Engineer: The target is an AsnC family protein from Rhodobacterales: MTCVFIQIRCAPGKTYQVADALSLKEVHSEMYSTSGDFDLLLKIYVPEGKDVGRYINELIGPIEGIQRTLTTLTFSAF

The starting design is an 88-residue minibinder: SKTIEVRFLDKRFVFTLSDDGKILTVTISDDDTVRIFTVDLEGAERGLVLSEDDIKIFVLEITKERVIFAVDYQDGNNIYRFILEFKR

The predicted pose of the binder on its target:
């Protein structure tokens, strides 16, 4: 599993609609409403062996009301 | 060596910190192309250190114990940020 954070900017007045659509997908571990440049923060686990970018695009691409996203992935080398 | 490799959007991203900790190399490849970006960290401060096309590279932390980078890859309205920690 790869842990991913997605920050989502929603169109004006669309935040609840977007949050509802995301909740119906039932793929996130956590979702928060945020202030600032983004409206929602999602925490998702992506299954091993999946292309992370494609998995995310298929999750959020069909959802109306999303203006832009920032997806954050973290990696360590010891 | 200190290398992080990620497959993402049908591309291969390889992030390498040189053994002396002075050079970060970002290689992005697919079936048709190889793109290579290098950053000289000698004298570098926190902040933006490279901005070319769809790639931005930031130094978030640089100490004796570790270096942390953010590499932003922009695909239209979507930005994918790779946070990379290299222990020294």
């Amino acid at each position: 599993m790869t842990c991913v954070f997605i920050q989502i900017r929603c169109a004006p007045g669309k935040t609840y609609q977007v949050a509802d659509a995301l909740s119906l997908k039932e793929v996130h571990s956590e979702m928060y409403s945020t202030s600032g440049d983004f409206d929602l923060l999602l925490k998702i686990y992506v299954p091993e062996g999946k292309d992370v970018g494609r998995y995310i695009n298929e999750l959020i691409g069909p959802i109306e009301g999303i203006q832009r996203t920032l997806t954050t992935l973290t990696f360590s080398a010891f | 060596s200190k290398t992080i490799e990620v497959r993402f959007l049908d591309k291969r991203f390889v992030f390498t910190l040189s053994d002396d900790g002075k050079i970060l190399t970002v290689t992005i490849s697919d079936d048709d192309t190889v793109r290579i970006f290098t950053v000289d960290l000698e004298g570098a401060e926190r902040g933006l250190v490279l901005s070319e096309d769809d790639i931005k590279i930031f130094v978030l932390e640089i100490t004796k114990e570790r270096v942390i980078f953010a590499v932003d890859y922009q695909d239209g309205n979507n930005i994918y940020r790779f946070i990379l920690e290299f222990k020294r």

Where do they meet?

Analyst: The binder's strand 8 pairs with the target's strand from Thr69 to Ala77. Binder strand 1 and the following loop reach target Phe75 and the Asp51 to Arg54 stretch. All structures and binding verdicts here come from computation, not experiment.

Engineer: Binder Lys87, in strand 8, pairs its backbone with target Ala77 and touches Phe78. Would Lys87Pro disrupt binding?

Analyst: No, predicted binding looks undisturbed. Proline rests on target Ala77 without the other contacts, so this strand end seems forgiving. The start remains the running best.

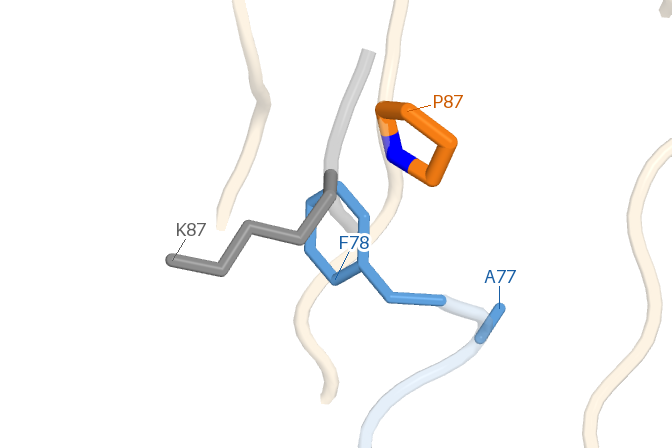
Lys87Pro beside target Ala77 and Phe78, with the old side chain gray, the new one orange and target residues blue. Throughout, dashed lines are the polar contacts of just the one model drawn; the description keeps to bonds found in a majority of the models.

Engineer: Binder Glu85 pairs with target Phe75 and Ala77 and hydrogen-bonds to Ser76. Does the Glu85Leu variant hold on more tightly?

Analyst: Seemingly not; its predicted grip stays similar, and Glu85 stays. Leucine keeps the pairing, and new contact with target Phe78 may offset the lost Ser76 bond.

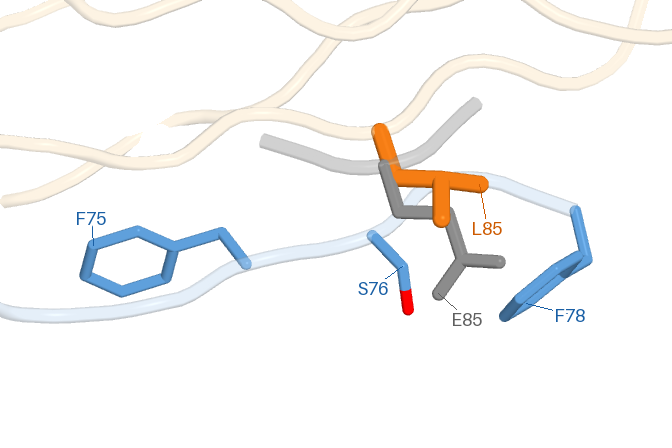
Glu85Leu with target Phe75, Ser76 and Phe78.

Engineer: Binder Val6, in strand 1, lies against target Phe75. Does Val6Gln make the binder stickier?

Analyst: Yes, it is predicted to be stickier, and becomes the running best. Glutamine touches the same ring, so the contacts don't explain the gain.

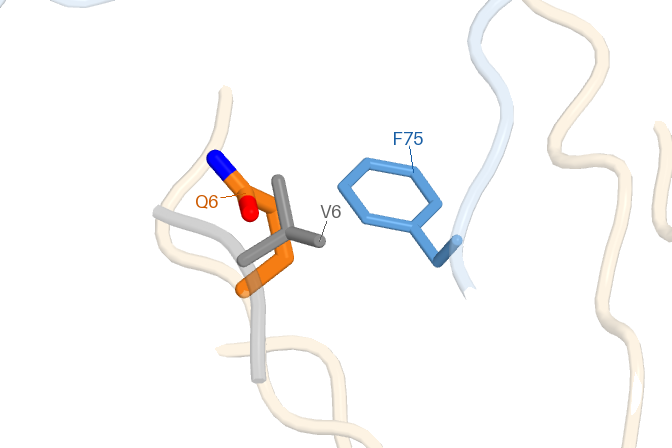
Val6Gln beside target Phe75.

Engineer: Next come Tyr80Leu, Arg81Glu, Leu84Tyr and Glu85Ser. Binder Tyr80 hydrogen-bonds to target Asn57, Arg81 touches Thr72, Leu84 meets Phe75, and Glu85 bonds to Ser76. True or false: these edits weaken binding.

Analyst: True, predicted binding is far weaker, with no dependable placement on the target. Reworking so much of the pairing strand may be responsible, but no single edit can be blamed.

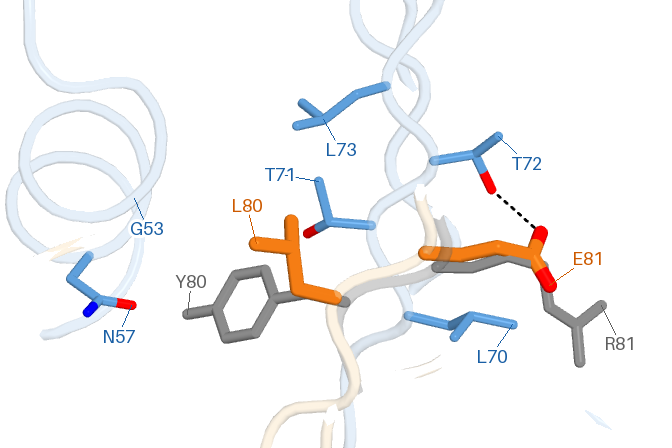
Arg81Glu and Tyr80Leu near target Asn57 and Leu70 to Leu73.

Engineer: Binder Phe8, in strand 1, nestles against target Val52, Gly53 and Leu73. Is it true that Phe8Lys would leave binding unaffected?

Analyst: No, predicted binding drops sharply, and the docking becomes uncertain. Burying a charge in that greasy patch is probably costly.

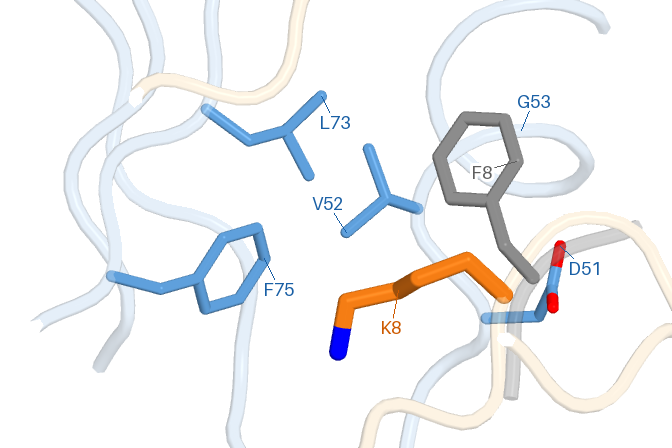
Phe8Lys near target Val52, Gly53, Leu73 and Phe75.

Engineer: Binder Phe82, midway along strand 8, contacts target Phe75. Would Phe82His disrupt binding?

Analyst: Yes, predicted binding weakens. Histidine still reaches that target ring, but its polarity likely suits the hydrophobic surroundings less well.

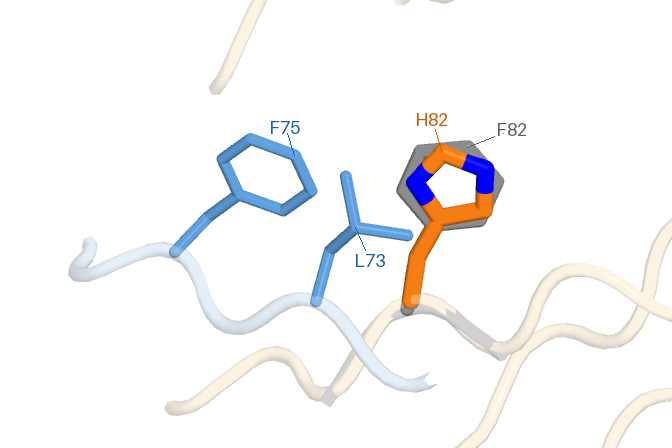
Phe82His with target Leu73 and Phe75.

Engineer: Now Thr3Ile, Arg7Tyr, Ile79Met and Ile83Thr. Binder Thr3 and Arg7 graze target Ala77 and Asp51, Ile79 lies on Leu70, and Ile83 spans Thr72 and Thr74. Does this variant hold on more tightly?

Analyst: Seemingly not; its predicted grip loosens greatly. Backbone pairing survives, though binder Thr83 no longer reaches target Thr72. That small change hardly explains the drop, and the culprit is unresolved.

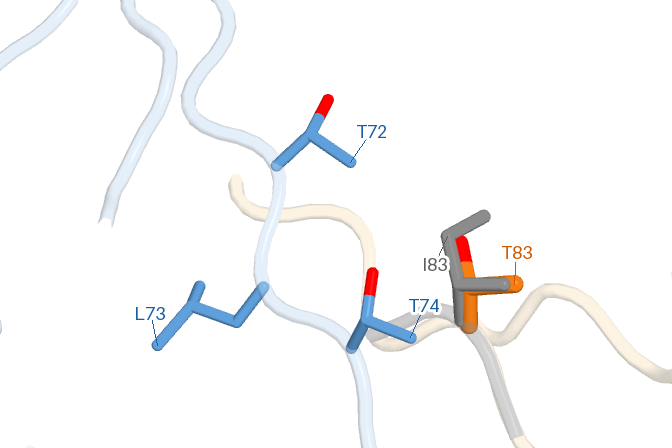
Ile83Thr with target Thr72, Leu73 and Thr74.

Engineer: Back to binder Phe82, against target Phe75. Does Phe82Tyr make the binder stickier?

Analyst: No, far less sticky in the prediction, and no clear binding arrangement emerges. The added hydroxyl may lack room or a partner. Like histidine, it suggests polar rings fit poorly here.

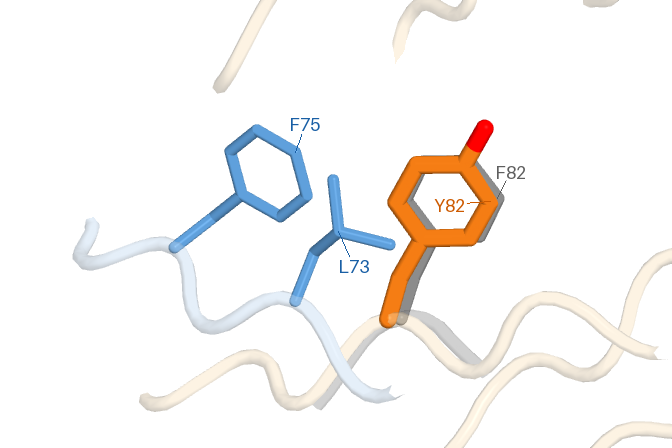
Phe82Tyr with target Leu73 and Phe75.

Engineer: Consider Ile79Val, Arg81Met, Phe82Ile and Glu85Ser. The original binder residues touch target Leu70, Thr72, Phe75 and Ser76, respectively. True or false: this set makes a weaker binder.

Analyst: True, it is predicted to be much weaker, without a settled position. Losing the binder's Phe82 ring is a plausible cause, though nothing isolates it.

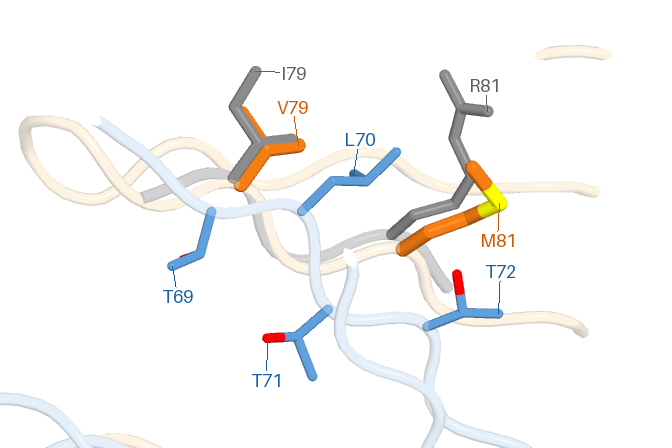
Arg81Met and Ile79Val along target Thr69 to Thr72.

Engineer: Next are Lys2Ala, Asn77Val, Asn78Glu and Glu85Asp. Binder Lys2 brushes target Ala77, loop residue Asn77 hydrogen-bonds to Gln67 and Thr69, Asn78 to Thr69, and Glu85 to Ser76. Is it true that binding would be unaffected?

Analyst: No, expected binding falls steeply, and the complex cannot be placed reliably. The two binder asparagines may secure the start of the pairing, but their role is untested individually.

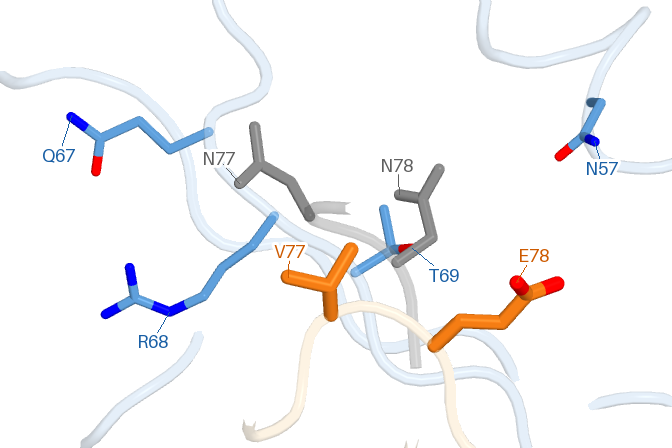
Asn77Val and Asn78Glu overlaid on the running best's pose, near target Asn57, Gln67, Arg68 and Thr69.

Engineer: Binder Ile4, in strand 1, covers target Phe75, Ser76 and Ala77. Would Ile4Glu disrupt binding?

Analyst: Yes, severely, in the prediction. Glutamate makes no lasting target contact. Binder Asp10 also loses a hydrogen bond to target Asp51, and binder Lys87 leaves target Phe78. A charge probably cannot replace this hydrophobic cover.

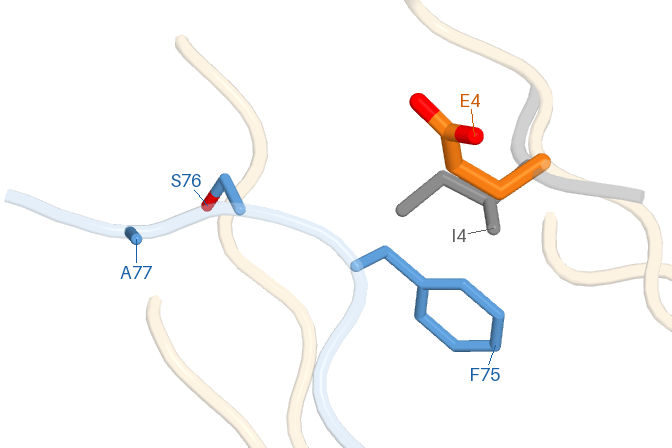
Ile4Glu beside target Phe75, Ser76 and Ala77.

Engineer: Take Lys2Asn, Ile79Arg, Arg81Lys and Phe82Tyr. Binder Lys2 skims target Ala77, while the others meet Leu70, Thr72 and Phe75. Does this variant hold on more tightly?

Analyst: Seemingly not; its modelled grip is far looser and its placement unclear. Phe82Tyr does that alone, so we learn little about the other edits.

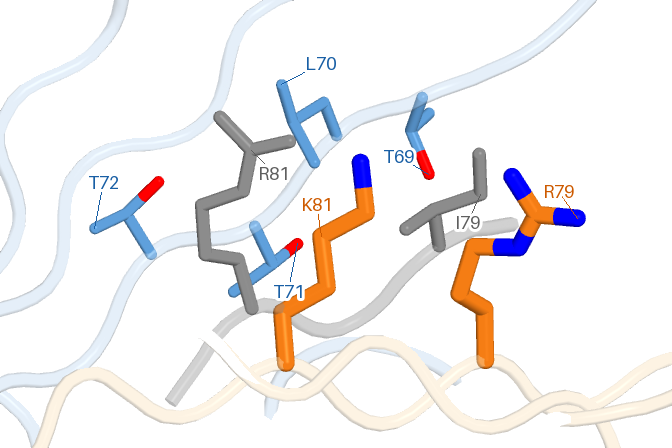
Arg81Lys and Ile79Arg overlaid on the running best's pose, along target Thr69 to Thr72.

Engineer: Binder Asp10, in a loop, forms a salt bridge with target Arg54 and a backbone hydrogen bond with the like-charged Asp51. Does Asp10Glu make the binder stickier?

Analyst: No, about equally sticky by prediction, so Asp10 stays. Glutamate keeps both bonds, suggesting that either acid serves.

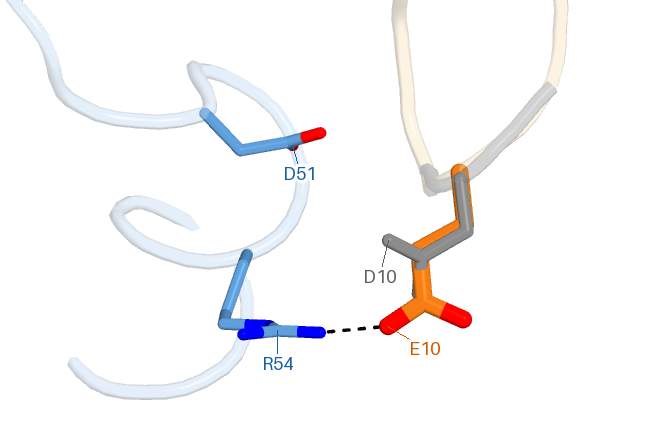
Asp10Glu with target Asp51 and Arg54.

Engineer: Now Arg7Met, Phe8Leu, Asp31Lys and Ile79Glu. Binder Arg7 grazes target Asp51, Phe8 meets Val52, Gly53 and Leu73, loop residue Asp31 has no regular contact, and Ile79 lies on Leu70. True or false: these edits weaken binding.

Analyst: False, this is a stronger predicted binder and the new running best. Binder Leu8 touches only target Val52 but, unlike lysine, remains hydrophobic. Binder Glu79 keeps the pairing and its contact with target Leu70. Binder Asn78 and Tyr80 gain target Asn57 and Gly53, respectively, while binder Asp10 loses its bond to target Asp51. The fit may shift favorably, but no edit earns individual credit.

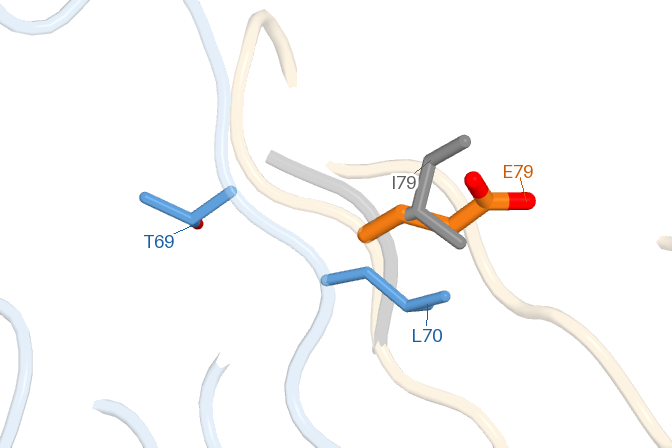
Ile79Glu beside target Thr69 and Leu70.

Engineer: Binder Arg81 pairs with target Thr71 and Leu73 and lies across Thr72. Is it true that Arg81Tyr would leave binding unaffected?

Analyst: No, predicted binding drops a long way. Tyrosine keeps those contacts, though binder Asn78 loses its bond to target Asn57. A rigid ring may fit less well than flexible arginine, but the contacts barely account for the loss.

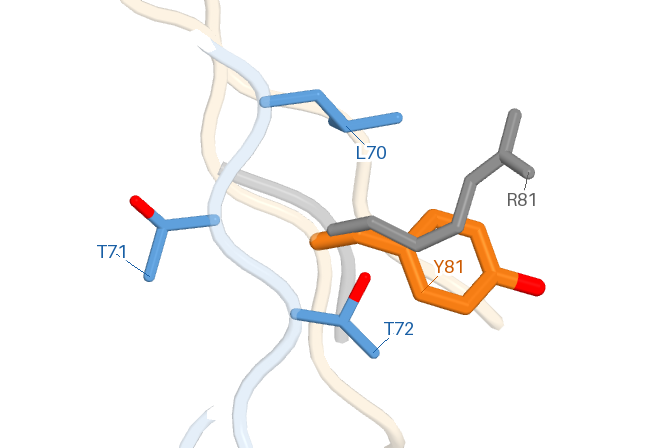
Arg81Tyr with target Leu70, Thr71 and Thr72.

Engineer: Next come Ile36Thr, Asp72Asn, Glu85Asn and Lys87Ala. Binder Ile36 and Asp72, in strands 4 and 7, have no persistent target contact. Binder Glu85 bonds to target Ser76, and binder Lys87 touches target Phe78. Would these edits disrupt binding?

Analyst: No, they enhance predicted binding and join the running best. Binder Asn85 and Ala87 preserve the backbone pairing, though the Ser76 bond goes. Binder Lys2 settles against target Ala77, and binder Arg81 now touches target Leu70 and hydrogen-bonds to Thr72. Those adjustments may help, but the responsible edit is unknown.

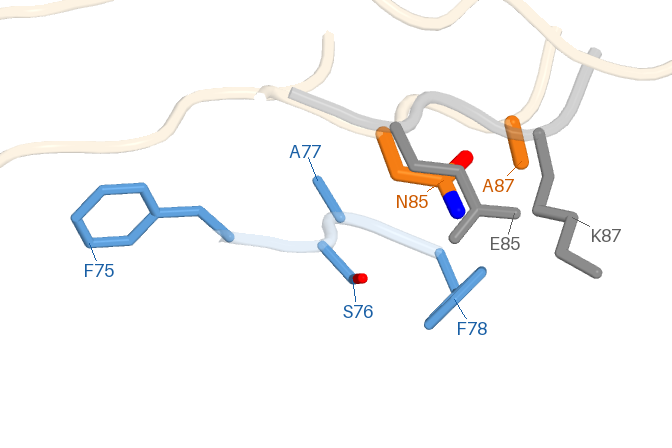
Glu85Asn and Lys87Ala along target Phe75 to Phe78.

Engineer: Binder Ile83 pairs with target Leu73 and Phe75 and rests on Thr74. Does the Ile83Asp variant hold on more tightly?

Analyst: Seemingly not; its predicted grip loosens. Aspartate keeps those contacts, but binder Arg81 gives up target Leu70 and its Thr72 bond. Isoleucine favors strands more than aspartate does, which may matter here.

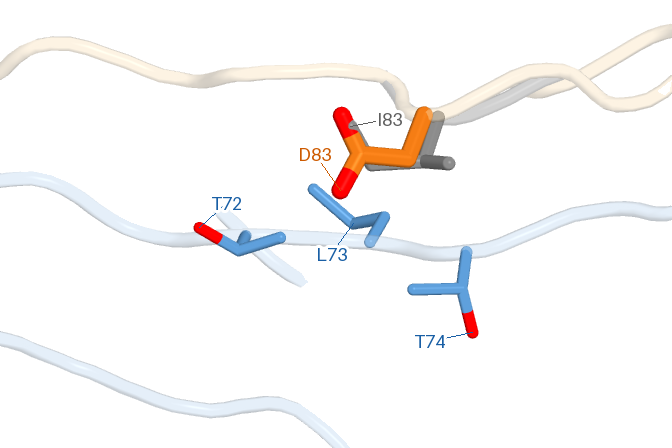
Ile83Asp with target Thr72, Leu73 and Thr74.

Engineer: Which design comes out best overall?

Analyst: The one carrying Val6Gln, Arg7Met, Phe8Leu, Asp31Lys, Ile36Thr, Asp72Asn, Ile79Glu, Glu85Asn and Lys87Ala. Its predicted binding is far better than the start's, with a confidently modelled interface: SKTIEQMLLDKRFVFTLSDDGKILTVTISDKDTVRTFTVDLEGAERGLVLSEDDIKIFVLEITKERVIFAVNYQDGNNEYRFILNFAR

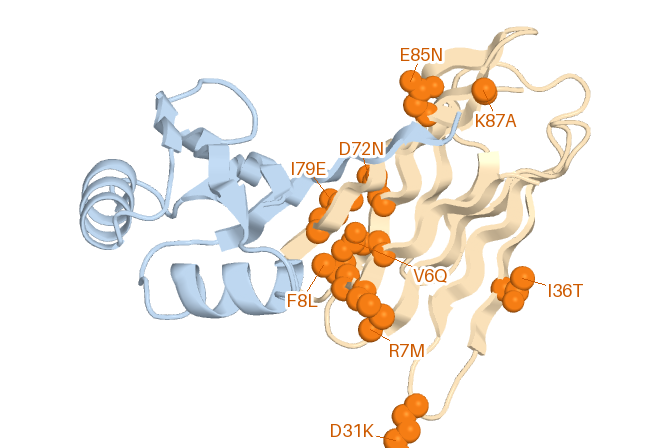
The final complex, with the target pale blue, the binder pale orange and side chains that differ from the start as orange spheres.

Engineer: What does this target want from a binder?

Analyst: The predictions favor continuous backbone pairing from binder residues 77 to 87 along target Thr69 to Ala77. They favor hydrophobic Ile4 and Phe82 around target Phe75, with glutamine at binder position 6 and a hydrophobic residue at 8 facing target Val52. Binder Arg81 and Ile83 are best kept, and either acid at 10 can meet target Arg54. Binder positions 79, 85 and 87 accept some variety.

On the binder, the predictions disfavor glutamate at 4, lysine at 8, polar rings at 82, tyrosine at 81 and aspartate at 83, even where the backbone pairing survives.